The target was a PadR family transcriptional regulator from Oscillospiraceae.

Target sequence: MSIKGSFKKGSLDMLVLALLTSGDKYGYEISQAIGERGSSVLRLPEGSLYPTLYRLEKDGHISSYRKQVGERRMRIYYHLEATGAEKLTELIEEYNAVNEAIQKILSGLGE

Starting antibody Fv, with heavy (HC) and light (LC) chains each numbered sequentially: VH: DVQLQESGPSLVKPSQTLSLTCSVTGDSITDDIWSWIRKFPGNRLEYMGFVDDKGFIFYNPSLKSRISITRDTSKNQYYLDLNSVTTEDTATYYCANDGTGYWGQGTLVTVSA VL: DIVLTQSPATLSVTPGNSVSLSCRASQSIKKHLHWYQQKSHESPRLLIKYASTLASGIPSRFSGSGSGTDFTLSINSVETEDFGMYFCQQLGSPLLTFGGGTKLEIK

Here is the predicted structure of the unmutated complex.
Amino acid sequence: MSIKGSFKKGSLDMLVLALLTSGDKYGYEISQAIGERGSSVLRLPEGSLYPTLYRLEKDGHISSYRKQVGERRMRIYYHLEATGAEKLTELIEEYNAVNEAIQKILSGLGE
Amino acid sequence: DVQLQESGPSLVKPSQTLSLTCSVTGDSITDDIWSWIRKFPGNRLEYMGFVDDKGFIFYNPSLKSRISITRDTSKNQYYLDLNSVTTEDTATYYCANDGTGYWGQGTLVTVSA
Amino acid sequence: DIVLTQSPATLSVTPGNSVSLSCRASQSIKKHLHWYQQKSHESPRLLIKYASTLASGIPSRFSGSGSGTDFTLSINSVETEDFGMYFCQQLGSPLLTFGGGTKLEIK
Repeated sequence: MSIKGSFKKGSLDMLVLALLTSGDKYGYEISQAIGERGSSVLRLPEGSLYPTLYRLEKDGHISSYRKQVGERRMRIYYHLEATGAEKLTELIEEYNAVNEAIQKILSGLGE
Repeated sequence: DVQLQESGPSLVKPSQTLSLTCSVTGDSITDDIWSWIRKFPGNRLEYMGFVDDKGFIFYNPSLKSRISITRDTSKNQYYLDLNSVTTEDTATYYCANDGTGYWGQGTLVTVSA
Repeated sequence: DIVLTQSPATLSVTPGNSVSLSCRASQSIKKHLHWYQQKSHESPRLLIKYASTLASGIPSRFSGSGSGTDFTLSINSVETEDFGMYFCQQLGSPLLTFGGGTKLEIK
């Protein structure tokens, strides 16, 4: 696994949870938001949307439900659970700690 | 009215691939969640997976290594491939639309030497 | 996976009497539960949406109740066309699961 691939996998959970802090979302909205806000660096790997969401749901961090939209359409919406909000805080703290440690190492290269 | 029709072989030999087509009329498969479900002898139902309105696919984890779901929006059809079948895959296979709760009539597929 | 347990497995009833069928979920699915009827050699027929909403074209003698983990399908004054299999389906997960079914048969 490349360094970029490893960071991307760990970050996807954090980003999905963060996007749900503003309210329940349809799975496509989550995928689009990551792609648009992540530019060319962050994007969901092909075929990873539902596996990622399913894992977070099995861990209890989000829940899902099928919701009828319009007359006949069905979409799957996702909801951030309390444990998911707590997990988000932990993931942000871990990310920041790792990033800070890496920056210390990298800044020492010029010495 | 939305109508779903399964088609494909009724008999498949062990180790082969079971391939089914769902033909949808009365709605576009780009507008909802379209599913494959099977009913075993003894009336147990198993959800196999779906393709959603944007073409994203979910597979039942118990089938992940053997299942493929695809769609052709120009034909308004979606498909099921189940690889390496055994006699335990003998079941009535349904396609279904999650939004309306409509199911196709079902097609019995027997896996036998 | 969310497990749905239906009881009883078989229910014998004389037409005209009322019955209730149970479906219990292994974790809360709020109201995300559907009820289906399936008669011999027919496709499943949606009866109840989201625990309590009667599906289009379904007679009012059918009703559903419950929330969380405990759900009930009620049939008031069973008619002869009501005999067959009944099963619940949860929609609280991308992986839909089904109950084992209750066979409603003539006494």

No experiments stand behind these structures or binding outcomes; all were computed predictions.

## Round 1: LC Gly92

Relative to the starting design, the first reference, isoleucine in place of LC Gly92 did not alter the predicted association. Glycine had only grazed target Glu57 and Ser64, whereas isoleucine made a backbone hydrogen bond to Ser64. Losses nearby may have offset this, including LC Leu91's backbone bond to target Arg66. The edit was dropped.

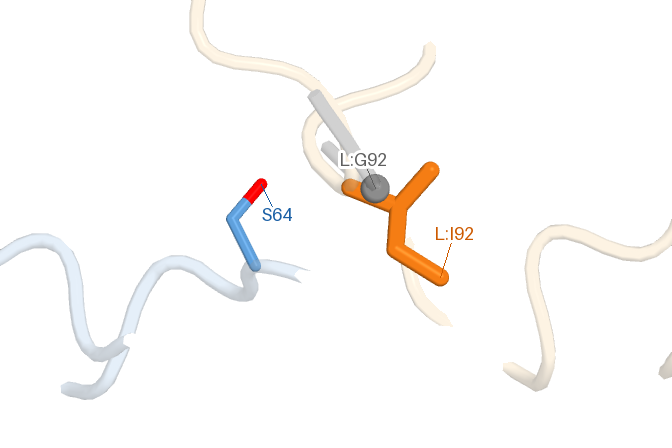
Isoleucine (orange) in place of LC Gly92 (gray), with target Ser64 in blue. These views use one predicted model apiece and draw its polar contacts as dashes; only those that persist from model to model count as bonds in the text.

## Round 2: HC Asp27 and LC Leu96

The variant with glutamate in place of HC Asp27 and histidine in place of LC Leu96 was predicted to bind far less avidly than the reference. Asp27 had formed a salt bridge with target Arg72, and Leu96 had rested against target Arg66. No reliable complex emerged to show which edit mattered, and both were discarded.

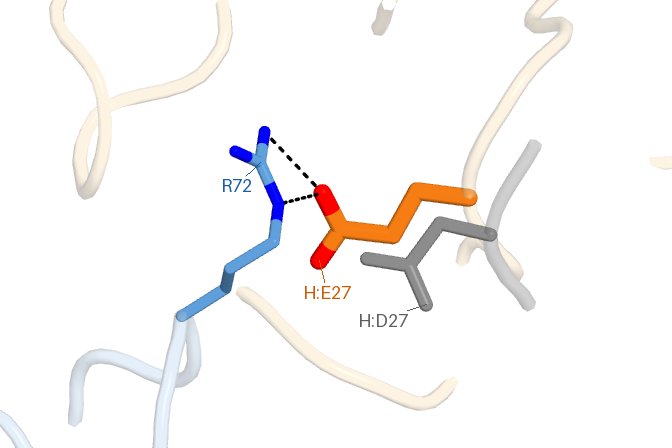
Glutamate in place of HC Asp27, with target Arg72.

## Round 3: LC Tyr50

My read on glycine in place of LC Tyr50 was no real difference in predicted affinity. The tyrosine had hydrogen-bonded to the backbone of target Arg66, while glycine made no lasting contact, so that bond appeared dispensable. The reference kept its tyrosine.

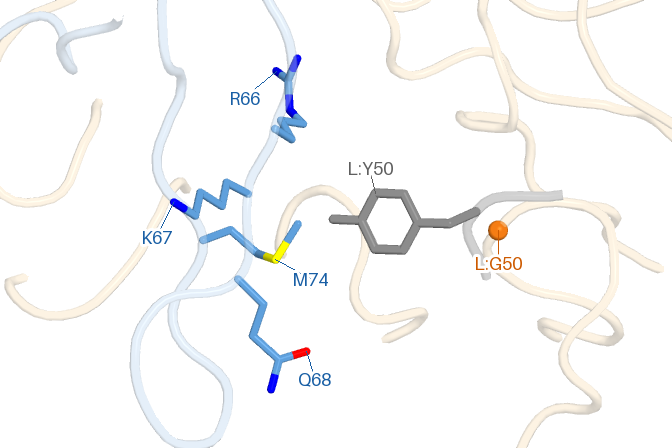
Glycine in place of LC Tyr50, with target Arg66, Lys67, Gln68 and Met74.

## Round 4: HC Asp98

Glutamine in place of HC Asp98 left modelled complex formation essentially unaffected. This CDR-H3 residue's salt bridge with target Arg66 became a hydrogen bond, suggesting that a neutral polar partner could serve about as well as an acid. The edit was not kept.

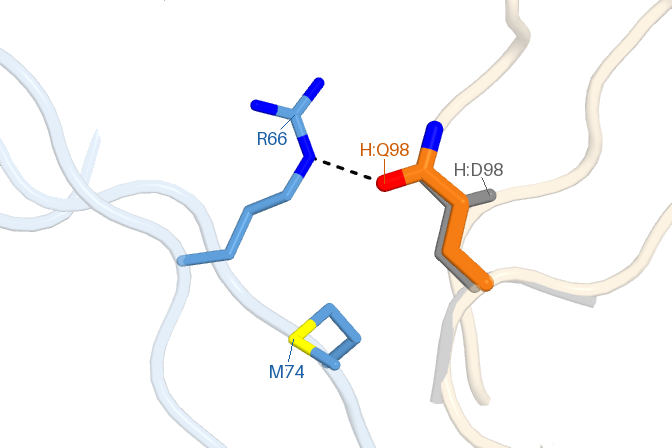
Glutamine in place of HC Asp98, with target Arg66 and Met74.

## Round 5: HC Asp53

Glutamate in place of HC Asp53 yielded a binder predicted to be tighter. This CDR-H2 position gave up a hydrogen bond to target Tyr26 but kept its salt bridge with target Arg75 and now packed against it too. The extra methylene probably helped the acid lie along the arginine. Elsewhere, HC Tyr102 gained contact with target Arg72. This variant became the reference.

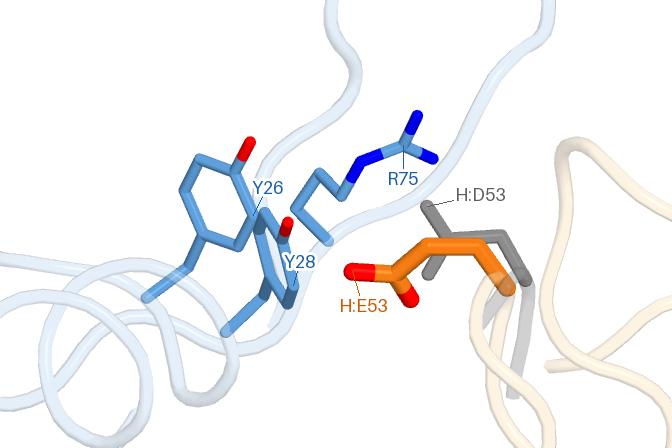
Glutamate in place of HC Asp53, with target Tyr26, Tyr28 and Arg75.

## Round 6: HC Phe58 and Gly99

The computed outcome of tryptophan in place of HC Phe58 and glutamine in place of HC Gly99 was a large loss of binding. Phe58 had lain against target Tyr50 and Tyr54, and Gly99 had brushed target Met74. Both edits added bulk, but without a dependable structure, crowding remained a guess. Neither was retained.

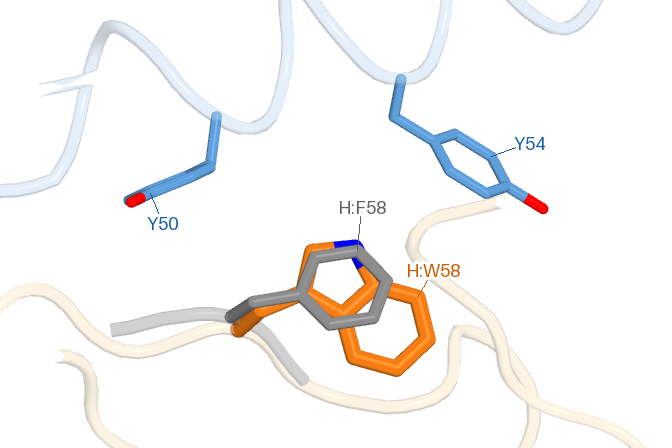
Tryptophan in place of HC Phe58, with target Tyr50 and Tyr54.

## Round 7: HC Phe58 and Tyr102

Relative to the reference, tryptophan in place of HC Phe58 with methionine in place of HC Tyr102 weakened the predicted association. Tryptophan held target Tyr50 but lost Tyr54, and methionine gave up the packing on target Arg72. The pair was rejected, though its milder loss hinted that HC Gln99 had contributed to the previous result.

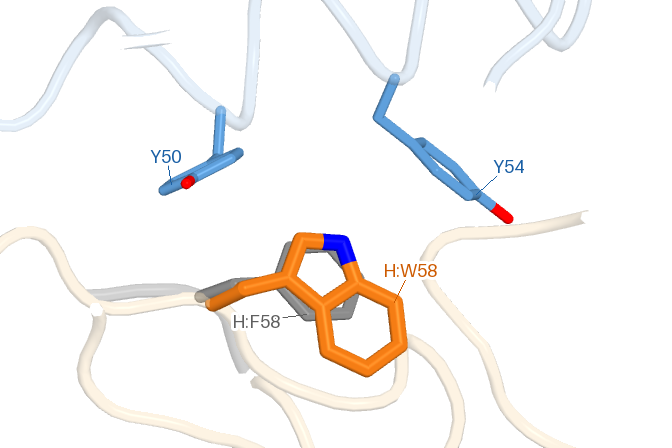
Tryptophan in place of HC Phe58, shown with target Tyr50 and Tyr54.

## Round 8: HC Asn97

The variant with tyrosine in place of HC Asn97 was expected to bind about as well as the reference. Packing replaced a hydrogen bond to target Arg72, while HC Asp27 lost its salt bridge with target Arg73. The ring apparently gained no more than it displaced, and asparagine stayed.

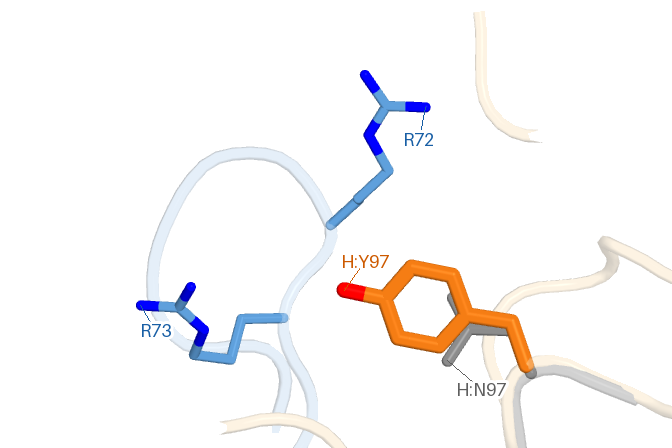
Tyrosine in place of HC Asn97, with target Arg72 and Arg73.

## Round 9: LC Ser93

I read tyrosine in place of LC Ser93 as making no real difference to computed affinity. The backbone hydrogen bond to target Arg66 survived, and the ring added packing against target helix residues Tyr54 and Glu57. That extra contact brought no evident benefit, and the reference stood.

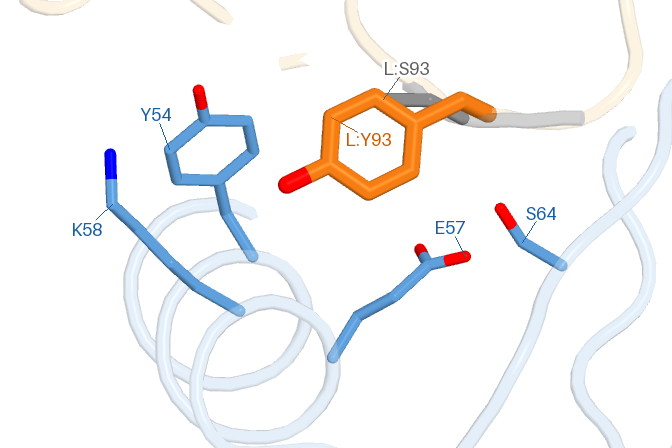
Tyrosine in place of LC Ser93, with target Tyr54, Glu57, Lys58 and Ser64.

## Round 10: LC Ser93 again

Tryptophan in place of LC Ser93 was predicted to disfavor complex formation. It kept the backbone bond to target Arg66 and reached target Tyr54, Glu57 and Lys58, so the contacts did not explain the loss. Perhaps the indole was harder to accommodate than tyrosine's smaller ring. It was set aside.

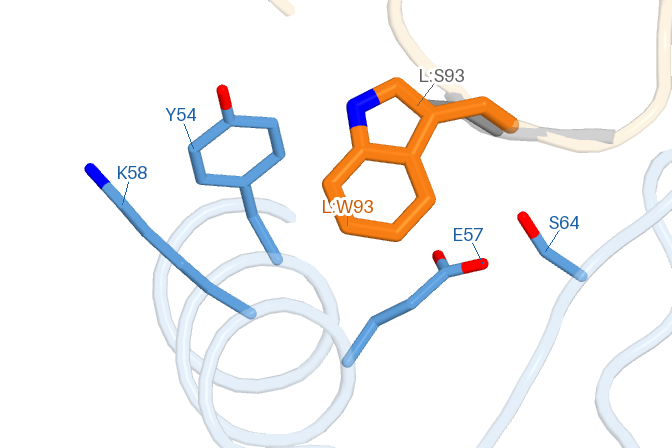
Tryptophan in place of LC Ser93, with target Tyr54, Glu57, Lys58 and Ser64.

## Round 11: HC Ile33 and Lys54

Methionine in place of HC Ile33 and leucine in place of HC Lys54 yielded a looser binder in the prediction. Both kept their predecessors' target partners: Met74, Arg75 and Ile76 for methionine, and Tyr28 for leucine. The cost may have been indirect, since HC Phe56 and Phe58 lost contact with target Leu49 and Tyr50, respectively. Neither edit went forward.

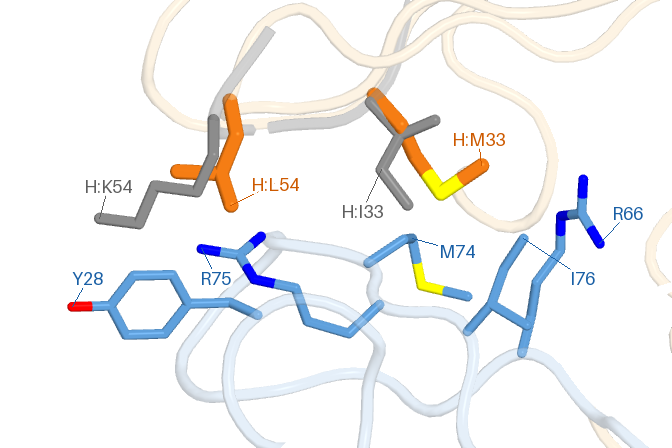
Methionine in place of HC Ile33 and leucine in place of HC Lys54, with target Tyr28, Met74, Arg75 and Ile76.

## Round 12: HC Asp52 and LC Ser93

The predicted outcome of asparagine in place of HC Asp52 and glycine in place of LC Ser93 was a gain in binding. Aspartate had packed against and hydrogen-bonded to target Tyr50, which asparagine only skimmed. Glycine kept the backbone bond to target Arg66 and added a backbone-to-backbone bond with target Ser64. Its flexibility may have eased pairing with that strand, but neither edit was tested alone. Both entered the reference.

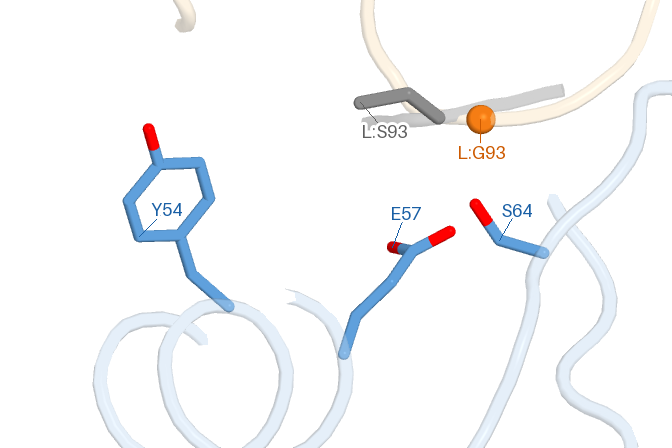
Glycine in place of LC Ser93, with target Tyr54, Glu57 and Ser64.

## Round 13: HC Asp31 and Phe50

Against the new reference, valine in place of HC Asp31 and tyrosine in place of HC Phe50 greatly weakened the modelled association. Tyrosine kept contact with target Ile76 and added Arg66. Valine still packed against target Arg73 but could not form the salt bridge, and HC Asp27 lost its own with target Arg72. Lost charge pairing was a plausible cause, although the edits were not separated. Both were dropped.

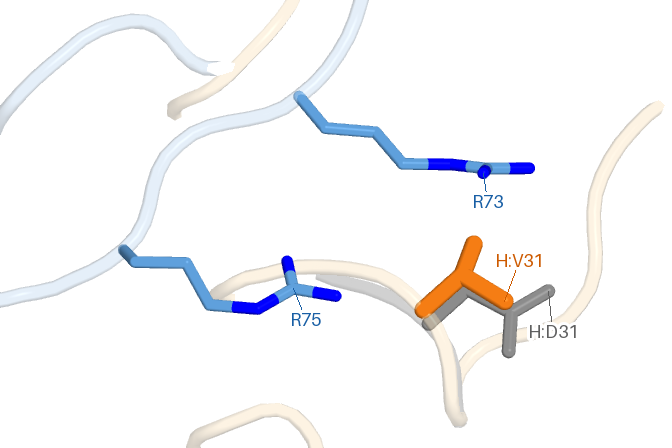
Valine in place of HC Asp31, with target Arg73 and Arg75.

## Round 14: HC Gly99 and LC Leu96

The variant with valine in place of HC Gly99 and phenylalanine in place of LC Leu96 was expected to bind far less avidly. No trustworthy binding geometry emerged, and it was discarded. The original residues had sat by target Met74 and Arg66, respectively. Each position had now figured in two severe losses, suggesting limited room, though always alongside another edit.

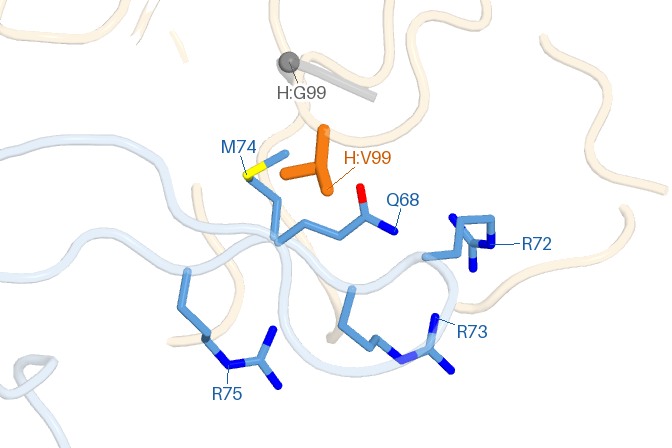
Valine in place of HC Gly99, overlaid on the reference's pose, with target Gln68, Arg72 and Met74.

## Round 15: HC Lys54 and LC Gly92

My read on aspartate in place of HC Lys54 and isoleucine in place of LC Gly92 was a gain in predicted affinity. Lysine had leaned on target Tyr28; aspartate instead packed against and hydrogen-bonded to target Tyr50, which also gained a bond from HC Asn52. Isoleucine, like glycine, scarcely reached target Ser64 and Tyr65. Its neutral showing in round 1 pointed toward aspartate, but that came from a different background. Both were carried forward.

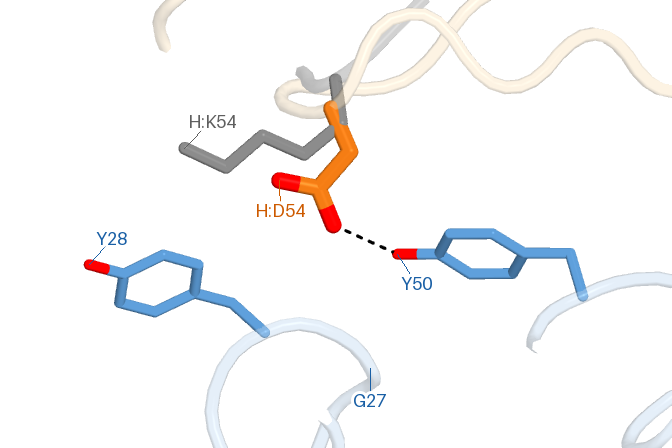
Aspartate in place of HC Lys54, with target Gly27, Tyr28 and Tyr50.

## Round 16: LC Ile92 and Leu96

Tyrosine in place of LC Ile92 and aspartate in place of LC Leu96 were predicted to disfavor complex formation. Tyrosine made fuller contact with target Tyr65, and aspartate exchanged leucine's packing on target Arg66 for a salt bridge. Stripping water from the acid may have cost more than the bridge returned, and HC Asp31 and Gly99 each lost a backbone bond to the target. The reference was unchanged.

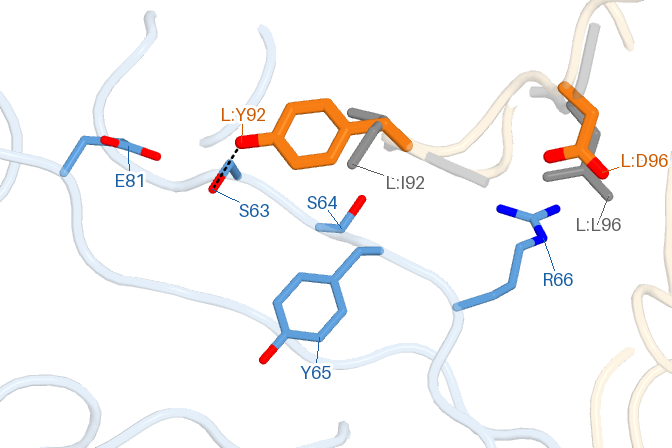
Tyrosine in place of LC Ile92 and aspartate in place of LC Leu96, with target Ser64, Tyr65 and Arg66.

## Round 17: HC Asp98 and LC Pro94

Glutamate in place of HC Asp98 and histidine in place of LC Pro94 yielded a binder computed to be about equivalent to the reference. Glutamate preserved the salt bridge with target Arg66 and added contact with Met74. Histidine kept the backbone bond to target Arg66, trading packing on Tyr54 for Ile76 and a hydrogen bond to Tyr78. The changes seemed to balance, and neither was adopted.

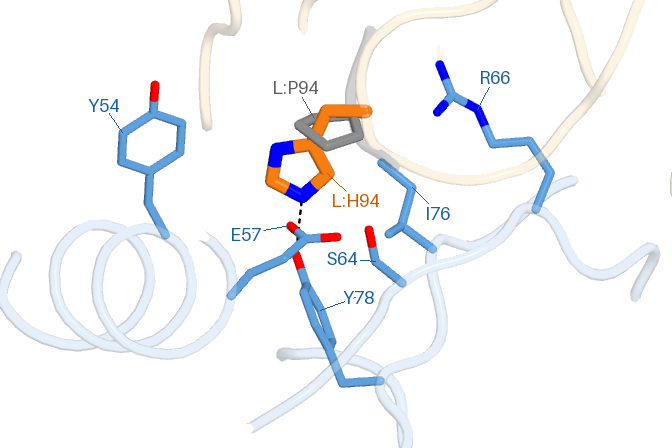
Histidine in place of LC Pro94, with target Tyr54, Arg66, Ile76 and Tyr78.

## Round 18: HC Ile33 and LC His34

The modelled outcome of leucine in place of HC Ile33 and asparagine in place of LC His34 was a loss of binding. Leucine kept target Met74 and Ile76 but exchanged Arg75 for Arg66, while asparagine lost histidine's faint contact with Met74. HC Asp31 also lost backbone bonds to target Arg73 and Arg75, possibly because the altered branching shifted CDR-H1. Both edits were rejected.

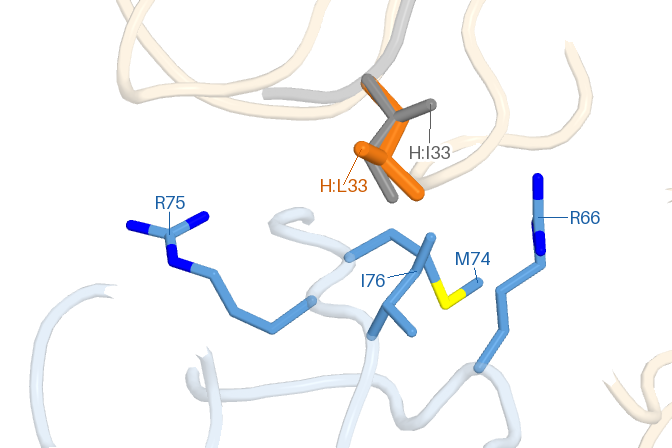
Leucine in place of HC Ile33, with target Arg66, Met74, Arg75 and Ile76.

## What the predictions favored

The best design came from round 15 and was predicted to bind far better than the start. It carried HC Asn52, Glu53 and Asp54, with LC Ile92 and Gly93.

Final sequence: VH: DVQLQESGPSLVKPSQTLSLTCSVTGDSITDDIWSWIRKFPGNRLEYMGFVNEDGFIFYNPSLKSRISITRDTSKNQYYLDLNSVTTEDTATYYCANDGTGYWGQGTLVTVSA VL: DIVLTQSPATLSVTPGNSVSLSCRASQSIKKHLHWYQQKSHESPRLLIKYASTLASGIPSRFSGSGSGTDFTLSINSVETEDFGMYFCQQLIGPLLTFGGGTKLEIK

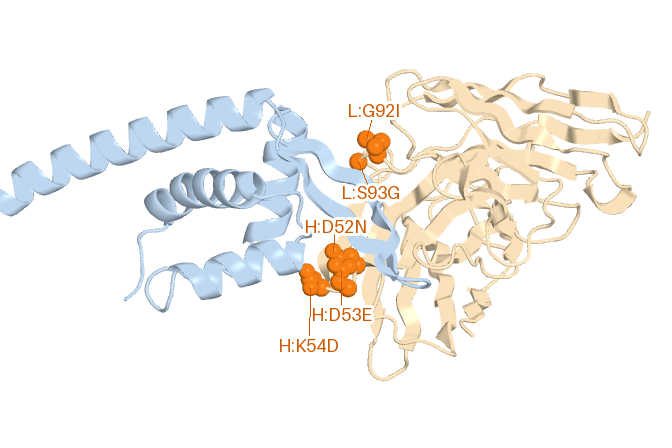
The final complex, with the target pale blue, the binder pale orange and the changed side chains as orange spheres.

The predictions favored acids facing the target's arginines: HC Asp27 and Asp31 at Arg72 and Arg73, and the longer HC Glu53 at Arg75. Target Tyr50 took hydrogen bonds from the short polar HC Asn52 and Asp54. Hydrophobic packing came from HC Ile33 and Phe50 around target Ile76, and from HC Phe56 and Phe58 on target Tyr50 and Tyr54.

CDR-L3 held target Ser64 and Arg66 largely through its backbone, with glycine at LC 93. Target Arg66 also met the nonpolar LC Leu96 and a polar partner at HC 98, where aspartate, glutamate or glutamine served.

The clearest thing to avoid was tryptophan at LC 93. Paired edits also argued, less directly, against enlarging HC Gly99 or Phe58, removing HC Asp31's charge, or replacing HC Ile33 or LC Leu96. Added aromatic bulk never improved predicted binding; every gain included a polar adjustment in CDR-H2.